# Editing a minibinder against a putative pre-16S rRNA nuclease

The target is a putative pre-16S rRNA nuclease, or possibly one domain of it: MSQSRVMGIDHGKKRVGLALSDPNCKHAFPLEAVAAKDRFKLLSRLQELVTEHGVGEVVVGLPLTMMGEVGPQAQKAQEFAERLRRKLGEGVSVELWDERLSSAQADRGRGAAVDSKDGTRDMMAAVVILQSFLDRKANR

The starting design is a 67-residue minibinder: QLSEAEKEFFRELSERFKKRVEDVPFTNRKDLENLIKIFRKIAKNFPEFRDYLEEIIKLLEKQLEKQ

Here is the predicted structure of the unmutated complex.
């Protein structure tokens, strides 16, 4: 008996980091990082992964400002989520999730100004976002 | 080269992940296999984290053997 998986997304400036849940939605783990430059290729790759892994729900990190406001990055995440929702259709929900609620977010901020290569940080940011979502759903 | 902040972020995240997996083991064989591959790739790209990641990989391999 298979359950729908949840995908977590960190929409960064240069790359989009992806995380995936196990079938029982207990663990988030890294999946992939995808270049953000070509939006069509990005959305197509995400659709492939959603189908391949049986994803029923997508959670996109919402990077609000320290004051809780929608800044430029949060606006980009909102626009991305809407495009993704349209691409994936009614069979897959897409939600925005406040990144400030993650404890690792504060620690990451101490070095966030220096982007690293190859997308590993982006994937791990997505894991933090997704794990927070999974933990909150499990607790009700 | 990674900054000091990036090294600290990775170390803290890796330690939290290891503890979570120790507390609640994975049960899906394919997920374990894929995750081991991902962590090996990261360890190759970031030798500074190799020891931490190898500890996690050994834990995942033990869980895989129980499948």
């Amino acid at each position: 008996m298979s359950q729908s998986r949840v995908m977590g997304i960190d929409h960064g400036k240069k790359r989009v980091g992806l995380a995936l849940s196990d079938p029982n939605c207990k663990h988030a783990f890294p999946l992939e990082a995808v270049a953000a430059k070509d939006r069509f290729k990005l959305l197509s790759r995400l659709q492939e992964l959603v189908t391949e892994h049986g994803v029923g729900e997508v959670v996109v990190g919402l990077p609000l400002t320290m004051m809780g406001e929608v800044g430029p990055q949060a606006q980009k995440a909102q626009e991305f989520a809407e495009r993704l929702r349209r691409k994936l259709g009614e069979g897959v929900s897409v939600e925005l999730w406040d990144e400030r609620l993650s404890s690792a977010q504060a620690d990451r901020g101490r070095g966030a100004a220096v982007d690293s290569k190859d997308g590993t940080r982006d994937m791990m940011a997505a894991v933090v976002i997704l794990q927070s979502f999974l933990d909150r759903k499990a607790n009700r | 080269q990674l900054s000091e902040a990036e090294k600290e972020f990775f170390r803290e995240l890796s330690e939290r992940f290891k503890k979570r997996v120790e507390d609640v083991p994975f049960t899906n064989r394919k997920d374990l296999e894929n995750l081991i591959k991902i962590f090996r790739k990261i360890a190759k790209n970031f030798p500074e984290f190799r020891d931490y990641l190898e500890e996690i990989i050994k834990l995942l391999e033990k869980q895989l053997e129980k499948q």

The site combines a strand and loop region, including target His27, Ala28, Phe29, Pro30 and Leu31, with a helix bearing target Thr120, Met124, Val128 and Gln131. The binder lays its first two helices across this surface, with salt bridges to target Arg5, Arg110, Arg121 and Asp135 around the edges.

All structures and binding effects here are computed, not measured, and could be mistaken. Each mutant is built on the best design so far, the incumbent, and compared with it. Edits always refer to binder residues.

## 1. Phe17→Gln

The thing to know about Phe17→Gln is that it leaves predicted binding about where it was. In helix 1, the phenylalanine only grazes target Ala28, while glutamine hydrogen-bonds to that residue's backbone. The new bond may just offset the cost of tucking a polar amide into the interface. The incumbent stays.

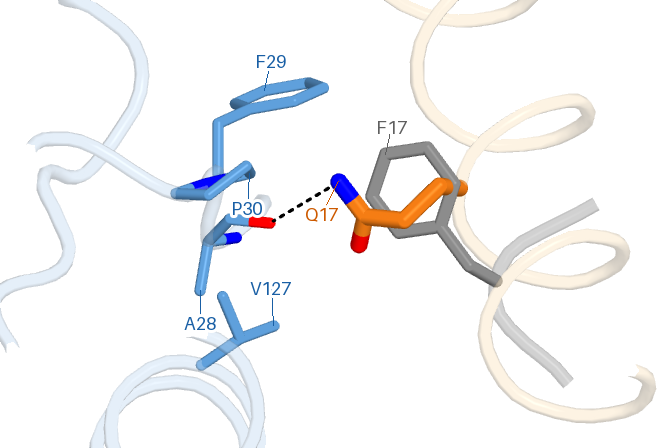
Phe17→Gln near target Ala28, Phe29, Pro30 and Val127, with the old side chain in gray, the new one in orange and target residues in blue. In every panel, a dashed line is a polar contact in that particular model; a bond that most other predictions lack is treated as absent in the text.

## 2. Glu12→Val/Phe26→Val/Phe39→Ile

With Glu12→Val/Phe26→Val/Phe39→Ile in place, the binder is predicted to bind far worse, and it has no reliable pose. In the incumbent, Glu12 in helix 1 pairs with target Arg110, Phe26 in the loop rests on target His27 and Phe29, and Phe39 in helix 2 meets target Pro30. A charge and two aromatic rings disappear together, so no single edit can take the blame.

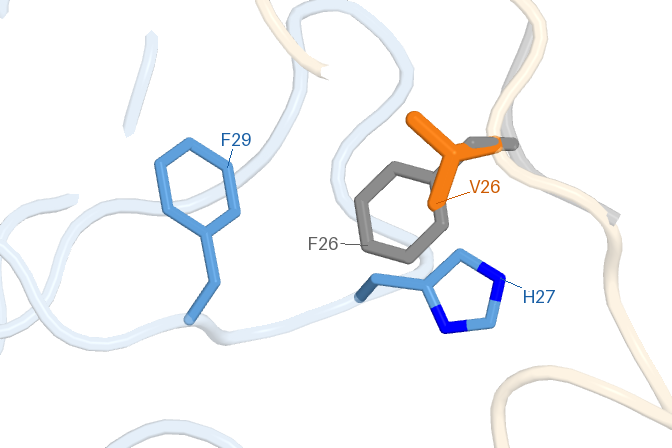
Phe26→Val beside target His27 and Phe29, with the mutant overlaid on the incumbent's pose.

## 3. Arg20→Gln

Arg20→Gln registers as a likely neutral edit for predicted affinity. The arginine in helix 1 lies against target His27 and Gln131 and forms a salt bridge with target Asp135. Glutamine keeps only the Gln131 contact but adds a hydrogen bond to it, while binder Phe26 picks up target Asp22. The trade appears even, and arginine stays.

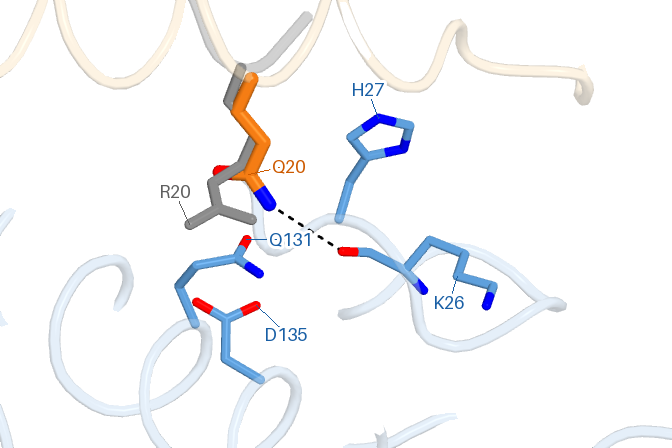
Arg20→Gln among target Lys26, His27, Gln131 and Asp135.

## 4. Glu12→Tyr/Arg20→Gln/Phe46→Leu

If we introduce Glu12→Tyr/Arg20→Gln/Phe46→Leu, predicted binding holds steady, although the pose shifts. Tyr12 gives up the salt bridge to target Arg110. Leu46, in the loop after helix 2, only brushes target Thr120, where phenylalanine lay against both it and target Lys117.

In return, Gln20 hydrogen-bonds to target His27 and Gln131, binder Arg16 takes over the bridge to target Asp135, and binder Ile42 reaches target Met124. These new contacts may offset the losses. The incumbent is unchanged.

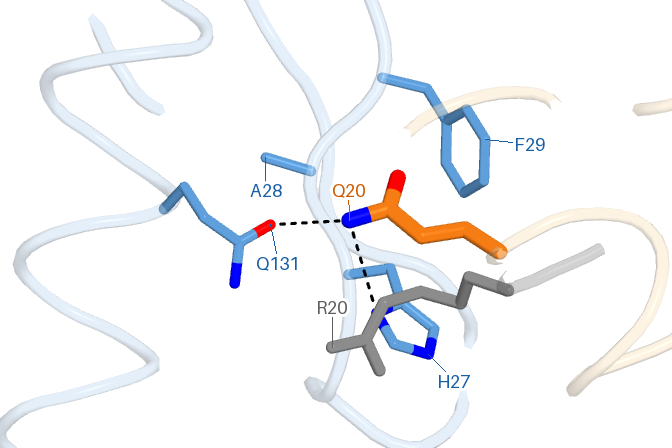
Arg20→Gln near target His27, Ala28, Phe29 and Gln131, with the old binder overlaid on the new pose.

## 5. Phe17→Ala

If Phe17→Ala is engineered into this binder, the target is expected to find it a far looser partner, with no dependable pose. Losing a faint contact with target Ala28 hardly explains that. Since glutamine is tolerated, the likelier trouble is size: a methyl group may leave a gap within the binder or against the target.

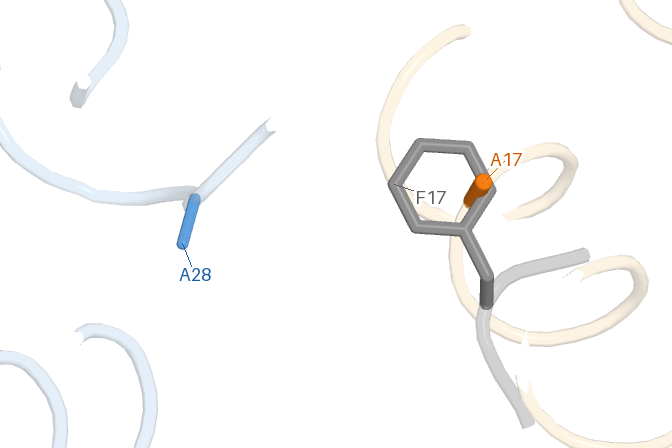
Phe17→Ala next to target Ala28.

## 6. Ile42→Asn

The main point about Ile42→Asn is that it sharply weakens the predicted interaction and leaves the pose uncertain. Isoleucine in helix 2 sits against target Thr120. Asparagine is polar and a poorer helix former, so it may spoil either that nonpolar contact or the helix presenting it.

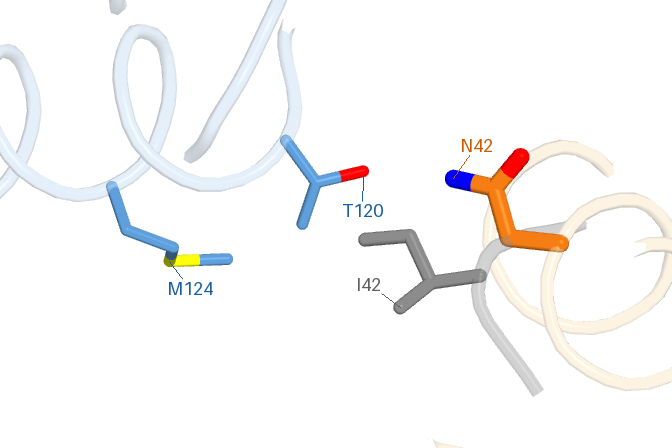
Ile42→Asn near target Thr120 and Met124, with the mutant overlaid on the incumbent's pose.

## 7. Phe17→Leu

With Phe17→Leu, the modelled binder plausibly binds about the same. Leucine meets target Met124, where phenylalanine skimmed target Ala28. Binder Val21 gains target Phe29, while binder Leu35 loses target Pro30. Position 17 seems to need some bulk, though not necessarily a ring. The incumbent holds.

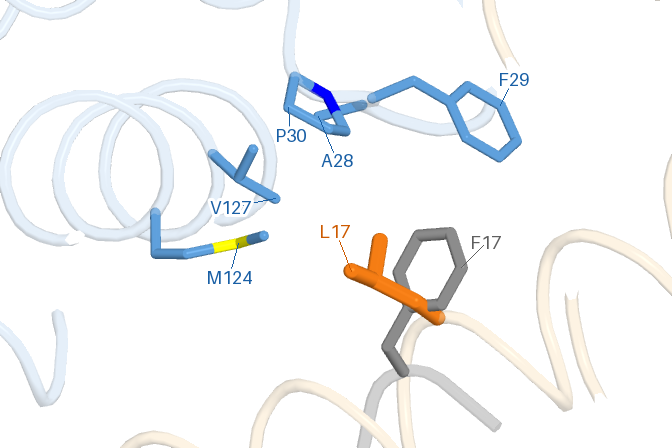
Phe17→Leu among target Ala28, Phe29, Pro30, Met124 and Val127.

## 8. Leu35→Phe

Leu35→Phe raises a flag for a predicted loss of affinity, and no convincing pose emerges. Leucine in helix 2 fits against target Phe29 and Pro30. Phenylalanine is also hydrophobic, but its larger, rigid ring may not fit beside those two target rings.

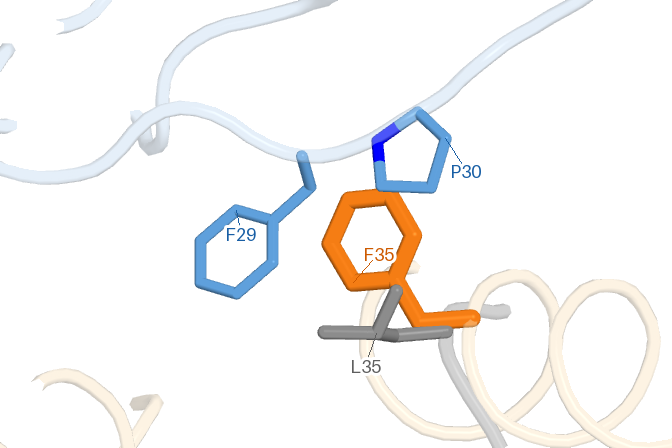
Leu35→Phe facing target Phe29 and Pro30.

## 9. Val21→Arg

If we introduce Val21→Arg, we see looser predicted binding and an unsettled pose. Valine, late in helix 1, makes only a glancing contact with target His27, which explains little. A long, charged side chain may be hard to accommodate so close to the interface.

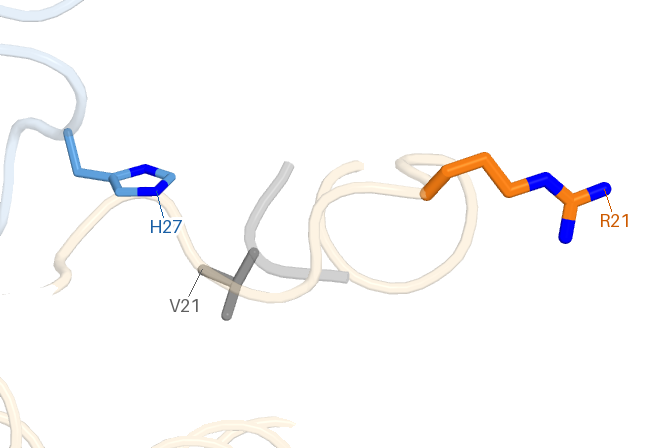
Val21→Arg near target His27, with the mutant overlaid on the incumbent's pose.

## 10. Ile38→Val

Built with Ile38→Val, the binder is expected to be a tighter partner for the target. Valine in helix 2 keeps isoleucine's contacts with target Pro30 and Leu31. Binder Ile42 gains target Met123, while binder Leu35 loses target Pro30. Removing one methylene may let the helix settle more comfortably. This mutant becomes the incumbent.

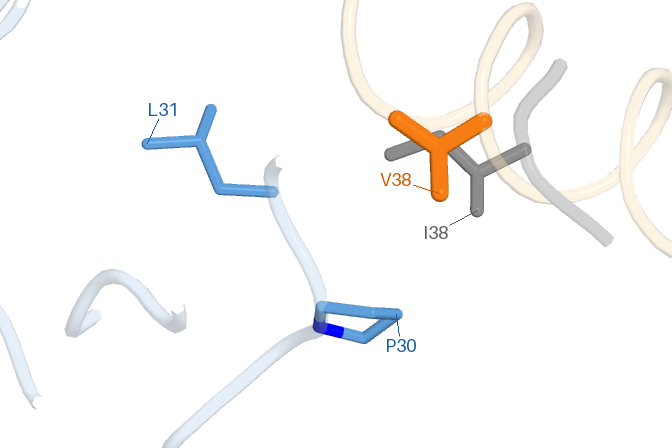
Ile38→Val against target Pro30 and Leu31.

## 11. Phe17→Gln

What matters about Phe17→Gln, now on the Val38 background, is that it strengthens the predicted interaction. In this incumbent, phenylalanine lies against target Phe29, Pro30, Met124 and Val127. Glutamine trades that packing for a hydrogen bond to the target Ala28 backbone.

Contacts change along helix 1: binder Ala5, Phe10 and Leu13 gain target Arg110, Met124 and Val128, respectively, while binder Glu6 loses target Ala113 and binder Phe9 loses target Gly111. The same edit was neutral earlier, so its value seems to depend on how the helices are seated. Gln17 is carried forward.

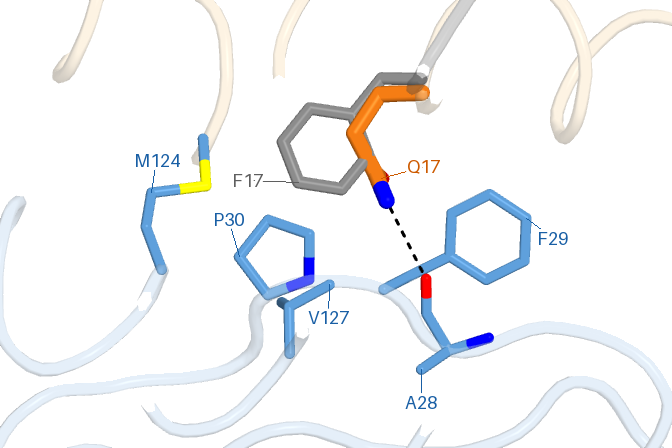
Phe17→Gln among target Ala28, Phe29, Pro30, Met124 and Val127.

## 12. Lys7→Arg/Ile42→Met/Asn45→Asp

Carrying Lys7→Arg/Ile42→Met/Asn45→Asp, the binder is predicted to bind far worse, without a trustworthy pose. In the incumbent, Lys7 in helix 1 has no lasting target contact, Ile42 meets target Pro30 and Thr120, and Asn45 in helix 2 hydrogen-bonds to target Asp118. Aspartate at 45 would put two negative charges side by side, which makes it a suspect, though it is not tested alone.

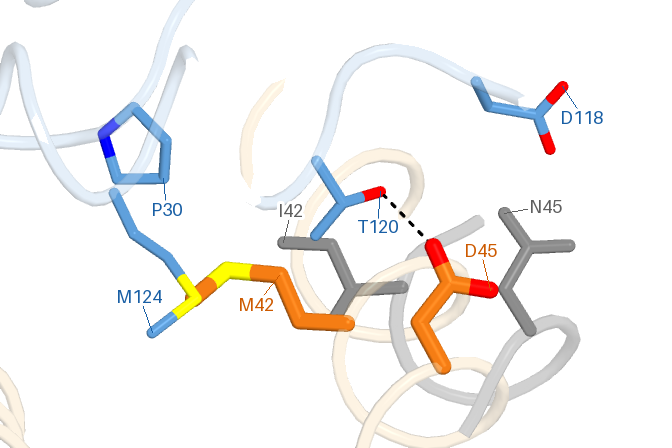
Ile42→Met/Asn45→Asp near target Pro30, Asp118, Thr120 and Met124.

## 13. Leu13→Gln/Ile42→Met/Leu53→Phe

Leu13→Gln/Ile42→Met/Leu53→Phe shows up as a predicted gain in affinity. Gln13 in helix 1 keeps leucine's contacts with target Met124 and Val128. The long, flexible Met42 retains target Pro30 and Thr120 and adds target Met123 and Met124. Position 53, in helix 3, stays off the target with either side chain, and binder Gln17 gains target Phe29.

The broader packing at 42 is an appealing explanation, but the credit belongs to the group, especially as Met42 also appears in the previous mutant. All three edits join the incumbent.

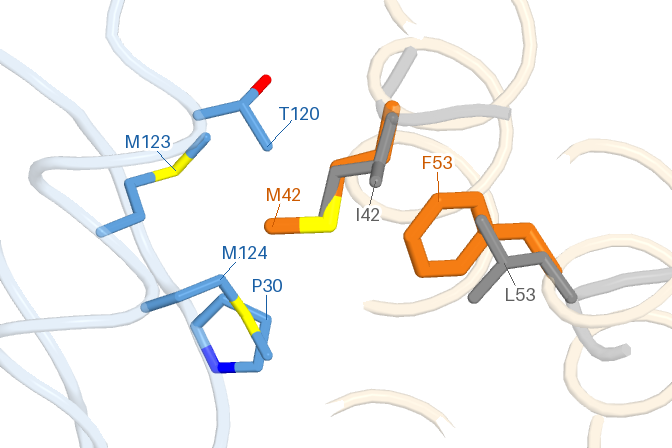
Ile42→Met/Leu53→Phe, shown with target Pro30, Thr120, Met123 and Met124.

## 14. Phe9→Met

If we introduce Phe9→Met, predicted binding becomes much looser and the pose is no longer reliable. The phenylalanine in helix 1 spans target Asp107, Met124 and Val128. Methionine is nonpolar too, but its narrow, flexible chain probably cannot replace a broad ring wedged between two target helices.

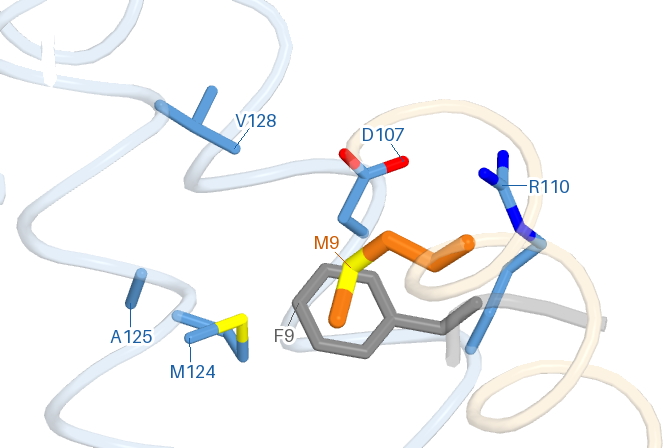
Phe9→Met among target Asp107, Arg110, Met124, Ala125 and Val128.

## 15. Phe46→Leu

With Phe46→Leu engineered in, the target should find the binder a tighter partner, according to the prediction. Both side chains rest on target Thr120, and binder Glu6 loses its salt bridge to target Arg121, so the contacts do not explain the gain. Leucine may simply fit this loop better. It was part of a neutral trio earlier, but here it is tested alone, and it is kept.

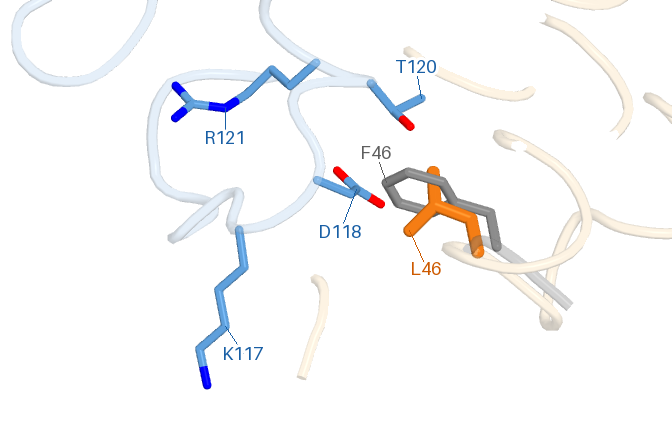
Phe46→Leu near target Lys117, Asp118, Thr120 and Arg121.

## 16. Glu12→Met/Arg20→His/Leu46→Gln

The upshot of Glu12→Met/Arg20→His/Leu46→Gln is a weaker predicted interaction. Met12 loses the bridge to target Arg110, though it also removes a negative charge from beside target Asp107. His20 still lies against target His27, Phe29 and Gln131, with its hydrogen bond moving from Gln131 to His27. Gln46 keeps target Thr120 but makes that contact more polar. Any of these could contribute, and the incumbent remains.

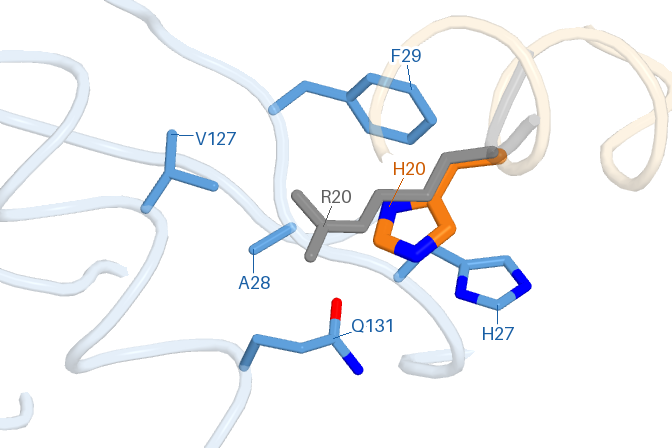
Arg20→His among target His27, Ala28, Phe29, Val127 and Gln131.

## 17. Phe10→Tyr

With Phe10→Tyr in place, the binder is predicted to bind about as well as before. Either ring in helix 1 lies against target Thr120 and Arg121. The added hydroxyl hydrogen-bonds to the Arg121 backbone, while binder Glu6 loses target Gly111. The bond may do little more than replace one to water, and phenylalanine stays.

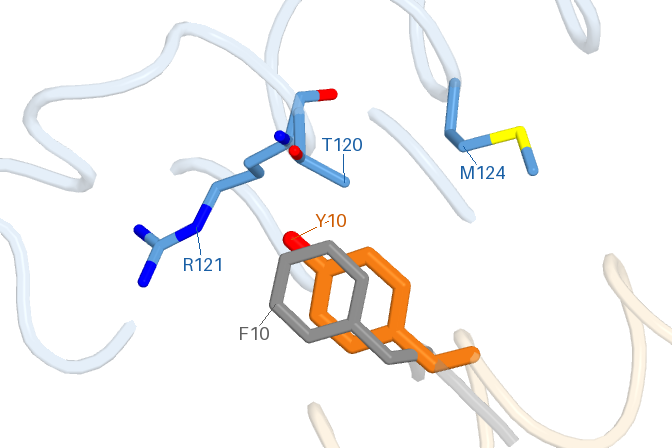
Phe10→Tyr near target Thr120, Arg121 and Met124.

## 18. Lys30→Arg

Lys30→Arg comes out as likely making no difference to predicted affinity. Lysine in helix 2 pairs with target Glu52, whereas arginine finds no steady partner. Binder Glu12 also moves away from target Arg110 and Asp107, while binder Phe9 gains target Val128 and binder Val38 gains target Met123. These peripheral charge pairs seem replaceable, and lysine is retained.

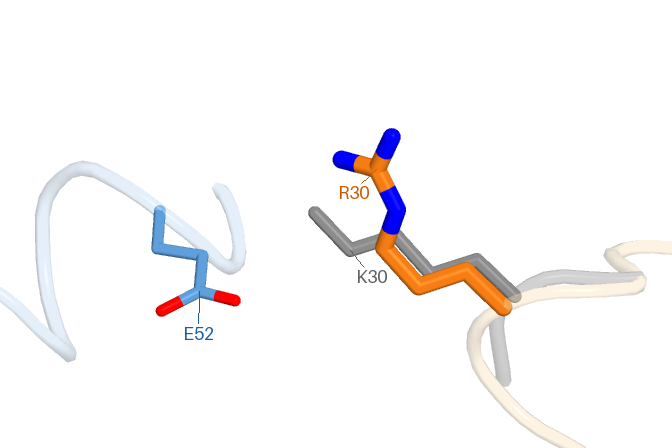
Lys30→Arg near target Glu52.

## What this target wants from a binder

The best design is the incumbent from mutant 15: QLSEAEKEFFREQSERQKKRVEDVPFTNRKDLENLIKVFRKMAKNLPEFRDYFEEIIKLLEKQLEKQ

It carries Leu13→Gln/Phe17→Gln/Ile38→Val/Ile42→Met/Phe46→Leu/Leu53→Phe. Its modelled interface is confident, and it is predicted to bind far better than the starting design.

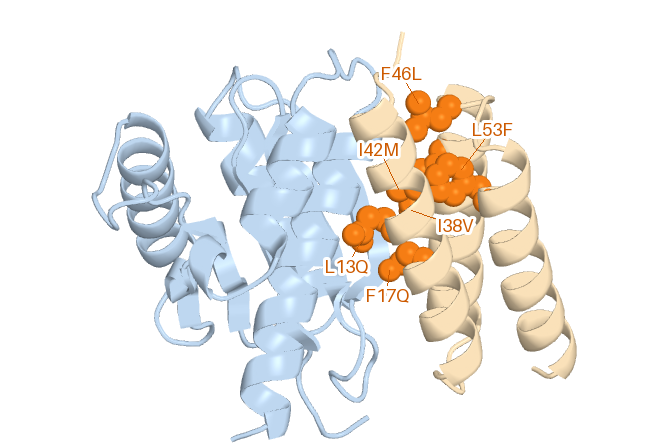
The whole final complex, with the target in pale blue, the binder in pale orange and side chains that differ from the start as orange spheres.

On binder helix 1, the predictions favor an aromatic ring at 9 against target Met124, and phenylalanine or tyrosine at 10 against target Thr120 and Arg121. Position 17 needs a side chain with some reach, and glutamine bonded to the target Ala28 backbone is preferred once Val38 is present. Glutamine is also accepted at 13, over target Met124 and Val128.

On binder helix 2 and the following loop, they favor carefully sized nonpolar residues: leucine at 35 on target Phe29, valine at 38 on target Pro30, and leucine at 46 on target Thr120. Position 42 accepts isoleucine or methionine, with methionine reaching target Met123 and Met124. The salt bridges from binder positions 12, 20 and 30 look negotiable when other contacts compensate.

The predictions argue against methionine at 9, alanine at 17, arginine at 21, phenylalanine at 35 and asparagine at 42. More tentatively, since those edits came in groups, they caution against removing the rings at 26 and 39 or placing an acid at 45 beside target Asp118.